# Editing a nanobody against a polyketide cyclase

The target, a polyketide cyclase from Pseudomonadota: MGNMNLKIQRDFDFPIARVWDVLGDFGNIGWGAPGIQVDQIGTGPGMTRRLHMPGMEPIDEVLEAIDHSARRFSYTIPRGMPMPITNYRAEVELESLGDDRCRVHWGAVGDATGDFTGEQAAEILNGAYAQMLDALNAHLSQG

The starting nanobody: EVQLVESGGGLVQAGGSLRLSCVASGIGANLGAAAWYRQPPGNERDWVATIFSDNTVYADSVKGRFTVSRDNAKNTLYLQMNSLEPEDTATYYCWDYGRFIWGQGTLVTVSS

The predicted pose of the binder on its target:
Amino acid sequence: MGNMNLKIQRDFDFPIARVWDVLGDFGNIGWGAPGIQVDQIGTGPGMTRRLHMPGMEPIDEVLEAIDHSARRFSYTIPRGMPMPITNYRAEVELESLGDDRCRVHWGAVGDATGDFTGEQAAEILNGAYAQMLDALNAHLSQG
Amino acid sequence: EVQLVESGGGLVQAGGSLRLSCVASGIGANLGAAAWYRQPPGNERDWVATIFSDNTVYADSVKGRFTVSRDNAKNTLYLQMNSLEPEDTATYYCWDYGRFIWGQGTLVTVSS
């Protein structure tokens, strides 16, 4: 049970299947991490998307579980977490709002590190989630 | 898309001051949670300070000497460095937590 908890949601003016085609392809994160080399290691649950950061060790994001019919997945970051958080676990789930709209739910738990409180760590993560969702919307708008 | 550009580095004598800038530019550029890092010659990048909302957190080695601030209207992050010491010599980088991007860096050299 960690002292960092975050849960956000954002509505998208795109069919749920279009949004899931992007988010459910766990190894393909280039839309949200432009200019970063990403290696996919494995497939399905247990696979890693490894983000190579200049001057730092890579960020390993590991798929824990995925349910394509429920449009839900969970993942962890066991190495290279760039936030003041350890034991990070997150879950993403999509909710249909009709034929042309959907809602992304994104939640996370973990432990704040260093001189950061749980609330401070969650606030930093919230900002990062918001920027990632902005990138998702921009990506979907291109095509 | 969004780019970070640091500036304000240079040569300064020990005890002096410098102010670094990091400008975020591009469509949709806005600074959320951001940090300053520095890379001494031949070493890895070290964390210096983080700013988010109206909060800042500093590494022990710079507390009391460095101040992070920002101007949201200009999408600019600042690092005011006072009482500089030779061990502060490094290339200084800004980091955007949400986009996972670095600037190109600006070199600070502190002579004794």

The site combines a helix carrying target E123, I124, G127, A128 and Q131 with hydrophobic residues including L51, M53, M56, M83 and F116. Numbering is sequential along each chain, with no antibody scheme.

All structures and outcomes here are computed; none is measured. Each design is compared with its parent, the best design so far.

## S53->M and Y97->S

Binder S53, in CDR2, hydrogen-bonds to target E123, while Y97, in CDR3, rests against target M83 and I124. What follows from methionine and serine, respectively?

Prediction: A loss, with no reliable pose. Removing either the hydrogen bond or the aromatic packing could be responsible. The parent stays.

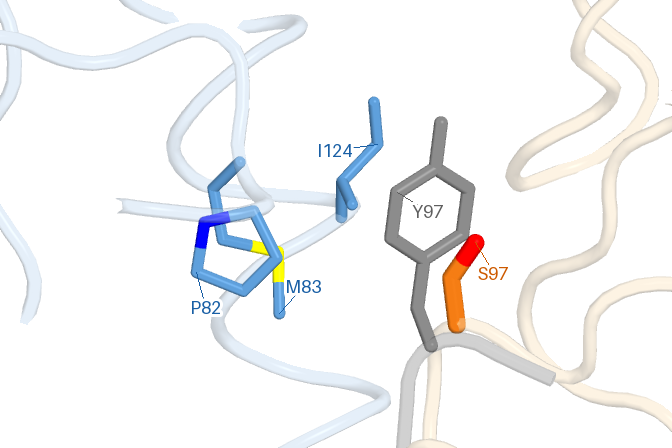
Y97->S overlaid on the parent's pose near target P82, M83 and I124, with the old side chain gray, the new orange and target residues blue. Each close-up shows one of several predicted models, with close polar atoms joined by dashes; some don't hold up in repeat predictions, and the text doesn't count them.

## F100->K

In CDR3, binder F100 contacts target L51 and I59. How does lysine fare?

Prediction: The edit is predicted to impair binding and is dropped. The binder cannot be placed confidently, plausibly because a charge is costly among hydrophobic side chains.

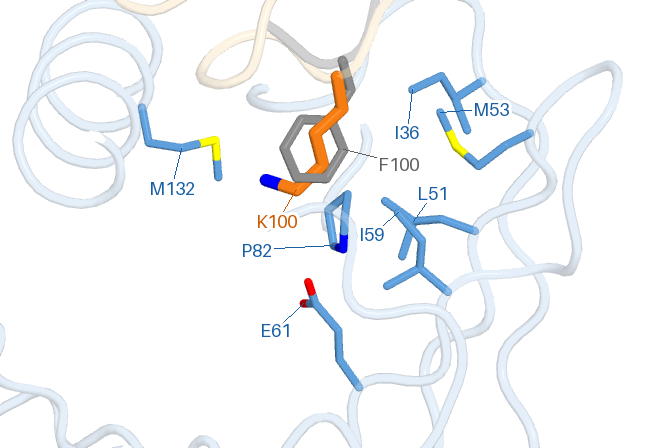
F100->K with target I36, L51, M53 and I59.

## Y97->L and F100->L

Binder Y97 meets target M83 and I124, and F100 meets target L51 and I59. What if both become leucine?

Prediction: The pair is favored by the calculation and becomes the parent. L97 grazes target M83, I124 and A128; L100 grazes target A33, I36 and L51. Binder Y37 gains packing on target M56, while binder R99 loses a backbone hydrogen bond to target Q131. Smaller hydrophobic groups may let the binder settle differently, but neither edit can be credited alone.

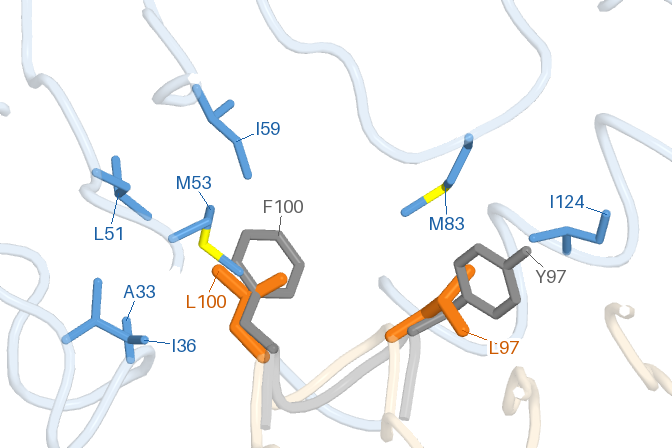
Y97->L and F100->L with target A33, I36, L51, M83 and I124.

## L97->F and G98->A

Binder L97 lightly touches target M83, I124 and A128; its CDR3 neighbor G98 skims target A128, Q131 and M132. What do phenylalanine and alanine bring?

Prediction: Little change, so the parent stays. F97 packs against target M83 and I124, and A98 makes only faint contacts. Binder W95, L100 and W102 gain contacts while Y37 and R45 lose some, which may cancel out.

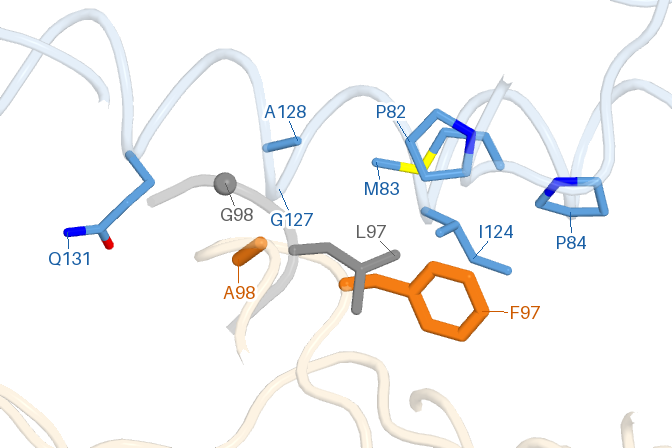
L97->F and G98->A with target M83, I124, A128 and Q131.

## F52->Y

Binder F52, in CDR2, lies against target F116, Q120, E123 and I124. What does an added hydroxyl do?

Prediction: The calculation is indifferent, and the edit is dropped. Y52 retains only target E123 and I124. Binder A33 gains a backbone hydrogen bond to target Q131, perhaps offsetting a lost salt bridge between binder K63 and target D115.

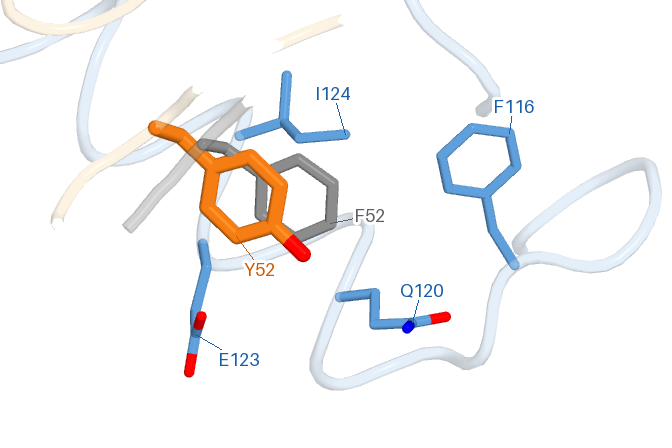
F52->Y with target F116, Q120, E123 and I124.

## V57->L

In CDR2, binder V57 sits against target F116. How does leucine compare?

Prediction: It is predicted to diminish binding, so valine stays. L57 still meets target F116, and the contacts do not explain the loss.

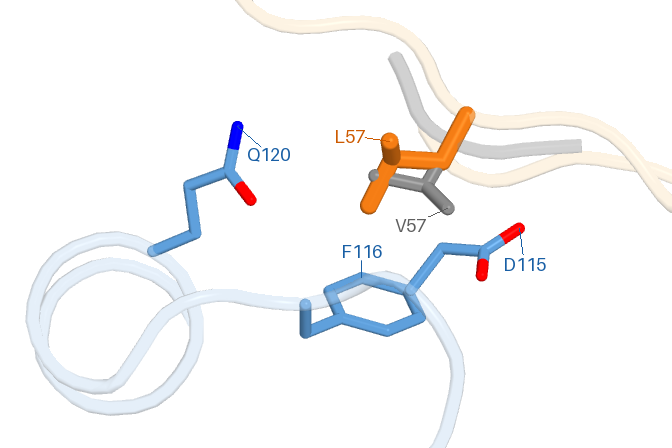
V57->L with target D115, F116 and Q120.

## A33->L and S53->L

Binder A33, in CDR1, contacts target I124, and binder S53 now just reaches target E123. What happens with leucine at both?

Prediction: A large predicted loss, without a dependable pose; the pair is discarded. L33 may crowd the helix, or L53 may sit poorly beside the target's carboxylate.

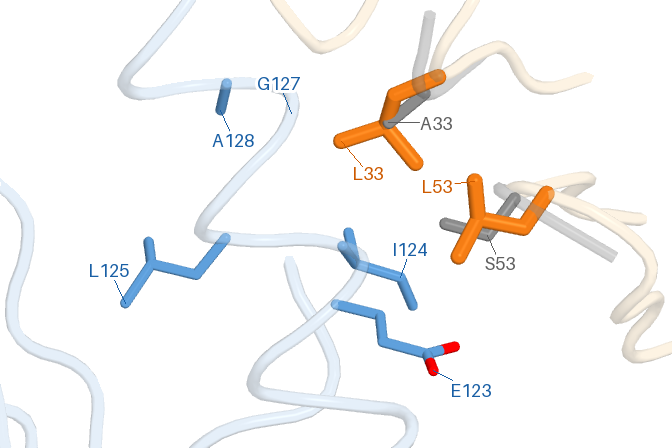
A33->L and S53->L overlaid on the parent's pose near target E123, I124, G127 and A128.

## V57->A and L100->K

Binder V57 contacts target F116, while L100 brushes target A33, I36 and L51. What about alanine at 57 and lysine at 100?

Prediction: The pair is strongly disfavored and set aside, with no confident placement. Lysine's earlier loss suggests that charge is again a problem, though trimming V57 may contribute.

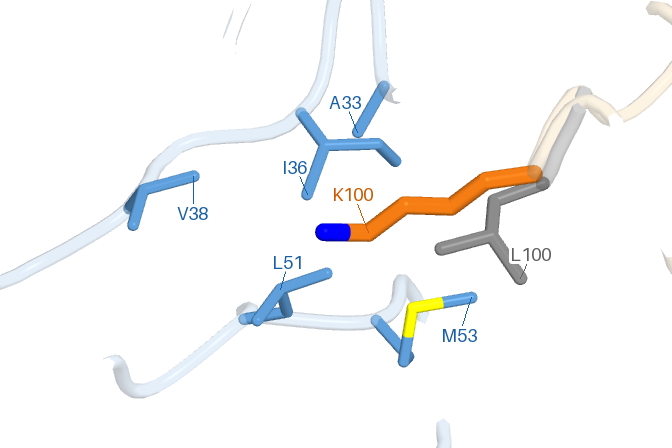
L100->K overlaid on the parent's pose near target A33, I36, L51 and M53.

## L100->I

Binder L100 lies at the edge of contact with target A33, I36 and L51. How does its isomer fare?

Prediction: It is predicted to impair binding greatly, and no trustworthy pose emerges. Leucine stays. Shape seems to matter alongside hydrophobicity: isoleucine branches closer to the backbone than leucine or phenylalanine does.

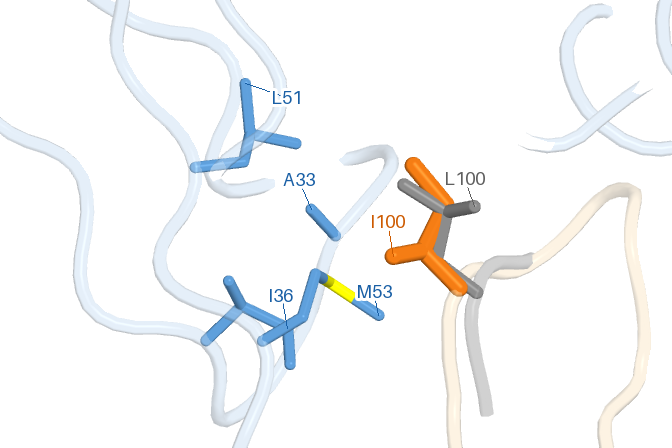
L100->I with target A33, I36, L51 and M53.

## G32->H

In CDR1, binder G32 has only a glancing contact with target Q131. What does histidine change?

Prediction: It is predicted to boost binding, making this the new parent. H32 packs against target G127, and its backbone hydrogen-bonds to target Q131. Binder A33 gains the same two interactions, and binder W95 reaches target M56. The ring probably exploits the space over G127, which has no side chain, helping seat CDR1 on the helix.

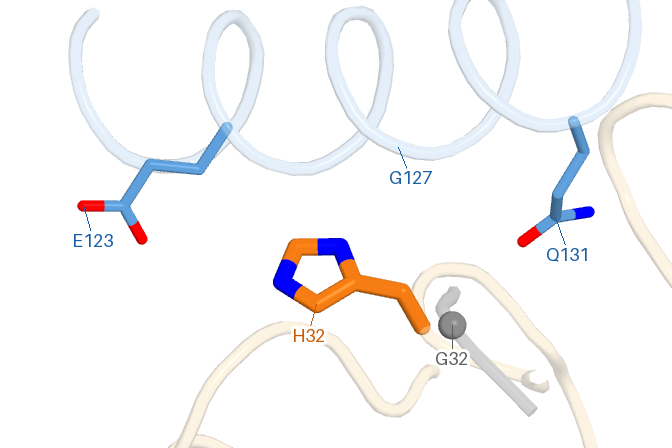
G32->H with target E123, G127 and Q131.

## A33->V

Binder A33 now contacts target I124 and G127, with a backbone hydrogen bond to target Q131. What does valine do?

Prediction: No appreciable change, so the parent stands. V33 keeps these interactions and adds target A128. It appears to fit, but the extra contact brings no clear benefit.

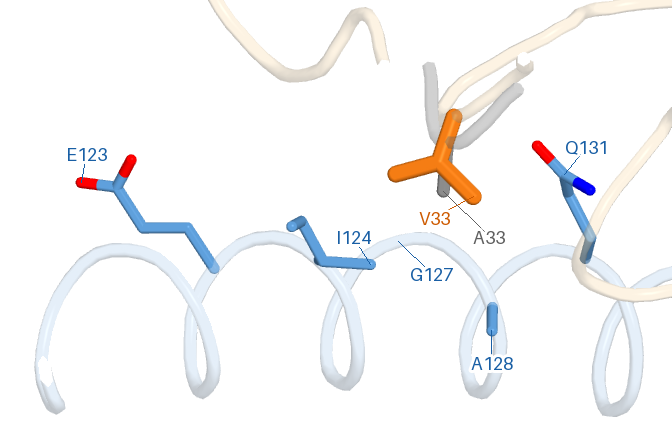
A33->V with target I124, G127, A128 and Q131.

## F52->Y and V57->L

In this parent, binder F52 contacts target Q120, E123 and I124, and V57 contacts target F116. How do tyrosine and leucine behave together?

Prediction: A large predicted loss, and neither is kept. Both touch target F116, and binder N55 gains a hydrogen bond to target E123, but binder A33 and T50 lose their packing on target I124. On the earlier parent, these edits were individually neutral and unfavorable, respectively; together their bulk may displace neighbors from the helix.

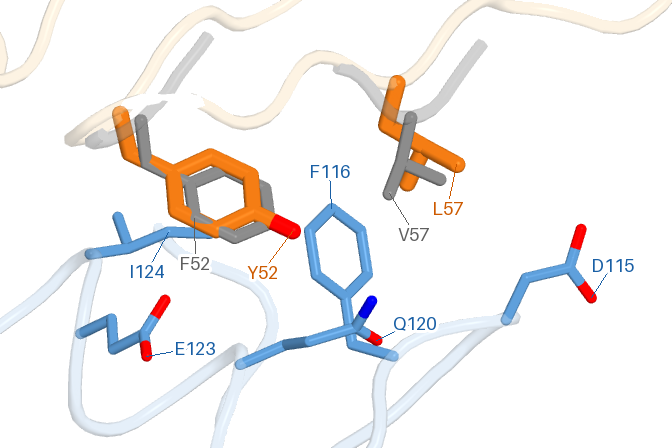
F52->Y and V57->L with target F116, Q120, E123 and I124.

## L31->F and F52->H

Binder L31, in CDR1, grazes target Q131, while F52 covers target Q120, E123 and I124. What comes of phenylalanine at 31 and histidine at 52?

Prediction: The calculation strongly disfavors the pair and finds no reliable pose, so the parent stays. The smaller, more polar H52 may cover target I124 poorly, although F31 could also be responsible.

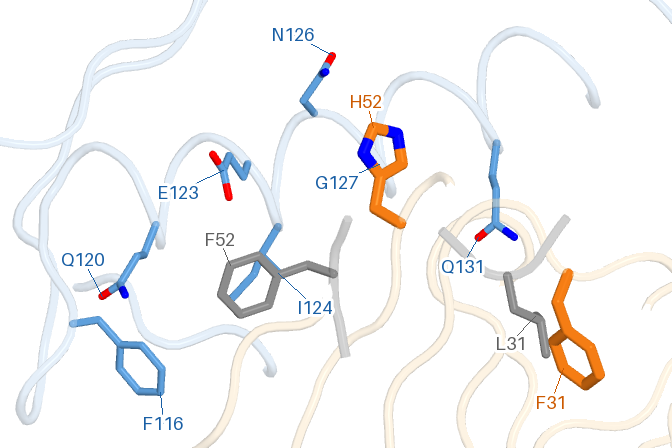
L31->F and F52->H with target Q120, E123, I124 and Q131.

## A33->V and G98->A

Binder A33 meets target I124, G127 and Q131; binder G98 skims target A128, Q131 and M132. What if they become valine and alanine?

Prediction: The pair is predicted to improve binding and is carried forward. V33 again adds target A128, and A98 packs against target A128 and Q131. Binder L97, R99 and L100 gain packing on target M83, G32 and L51, respectively. Since A33->V alone was neutral on this parent, A98 appears to make the difference, perhaps by filling a small gap. It may need V33, as it is never tested alone.

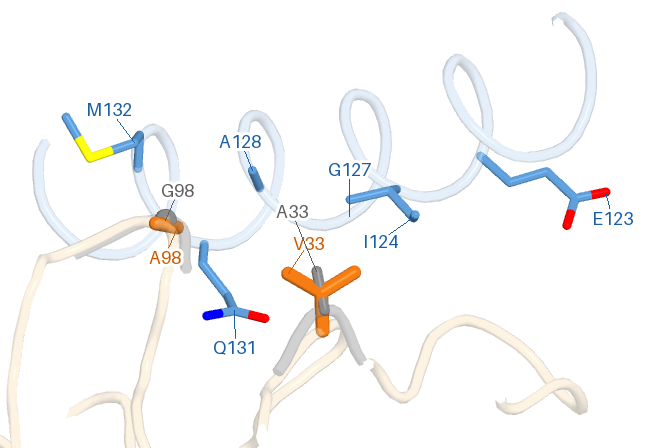
A33->V and G98->A with target I124, G127, A128 and Q131.

## F52->L and V57->M

Binder F52 contacts target F116, Q120, E123 and I124, and V57 shares target F116. How do leucine and methionine fare, respectively?

Prediction: They are predicted to diminish binding sharply, leaving the pose uncertain, and are dropped. Losing the flat ring, lengthening residue 57, or both may spoil the fit around target F116.

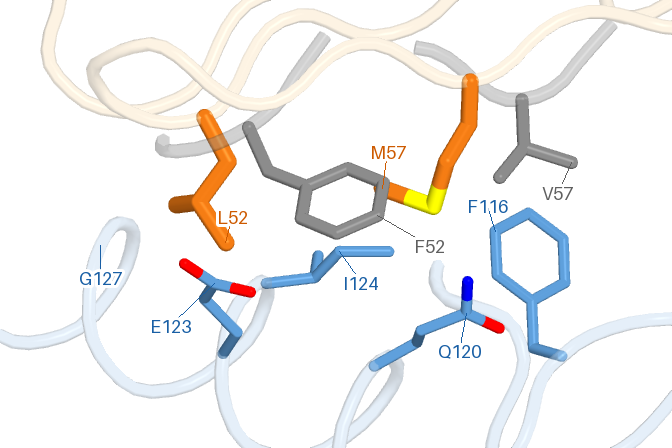
F52->L and V57->M with target F116, Q120, E123 and I124.

## The best design

The best design carries G32->H, A33->V, Y97->L, G98->A and F100->L. It has a confidently modelled interface and a large predicted gain over the start.

Its sequence: EVQLVESGGGLVQAGGSLRLSCVASGIGANLHVAAWYRQPPGNERDWVATIFSDNTVYADSVKGRFTVSRDNAKNTLYLQMNSLEPEDTATYYCWDLARLIWGQGTLVTVSS

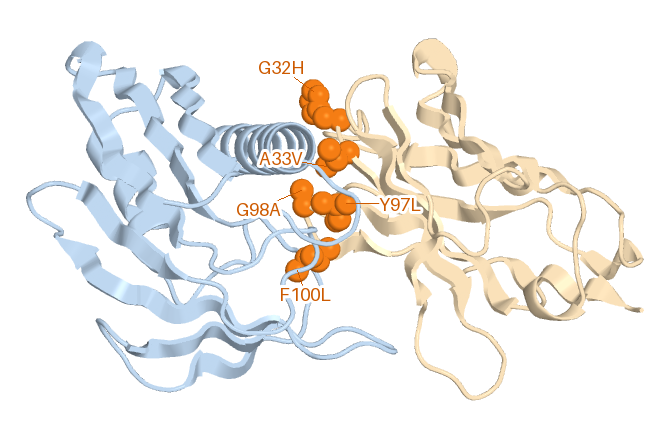
The final complex, with the target pale blue, the binder pale orange and side chains that differ from the start as orange spheres.

## What this target wants

The predictions favor close packing along the target helix from I124 to Q131: histidine at binder 32, and the compact pairing of V33 with A98. The backbones of binder 32 and 33 hydrogen-bond to target Q131.

They also favor hydrophobic side chains in CDR3, with L97 against target M83 and L100 among target A33, I36, L51, M53 and I59. Binder Y37, R45, W95 and W102, never edited, enclose the target loop from M53 to M56. Around target F116, binder F52 and V57 remain the preferred pair, although tyrosine alone is tolerated at 52.

The calculations argue against lysine or isoleucine at binder 100 and leucine at 57. Leucine at 33, bulky hydrophobic residues at 53 and non-aromatic or more polar replacements for F52 are suspect, though they appear only in paired edits.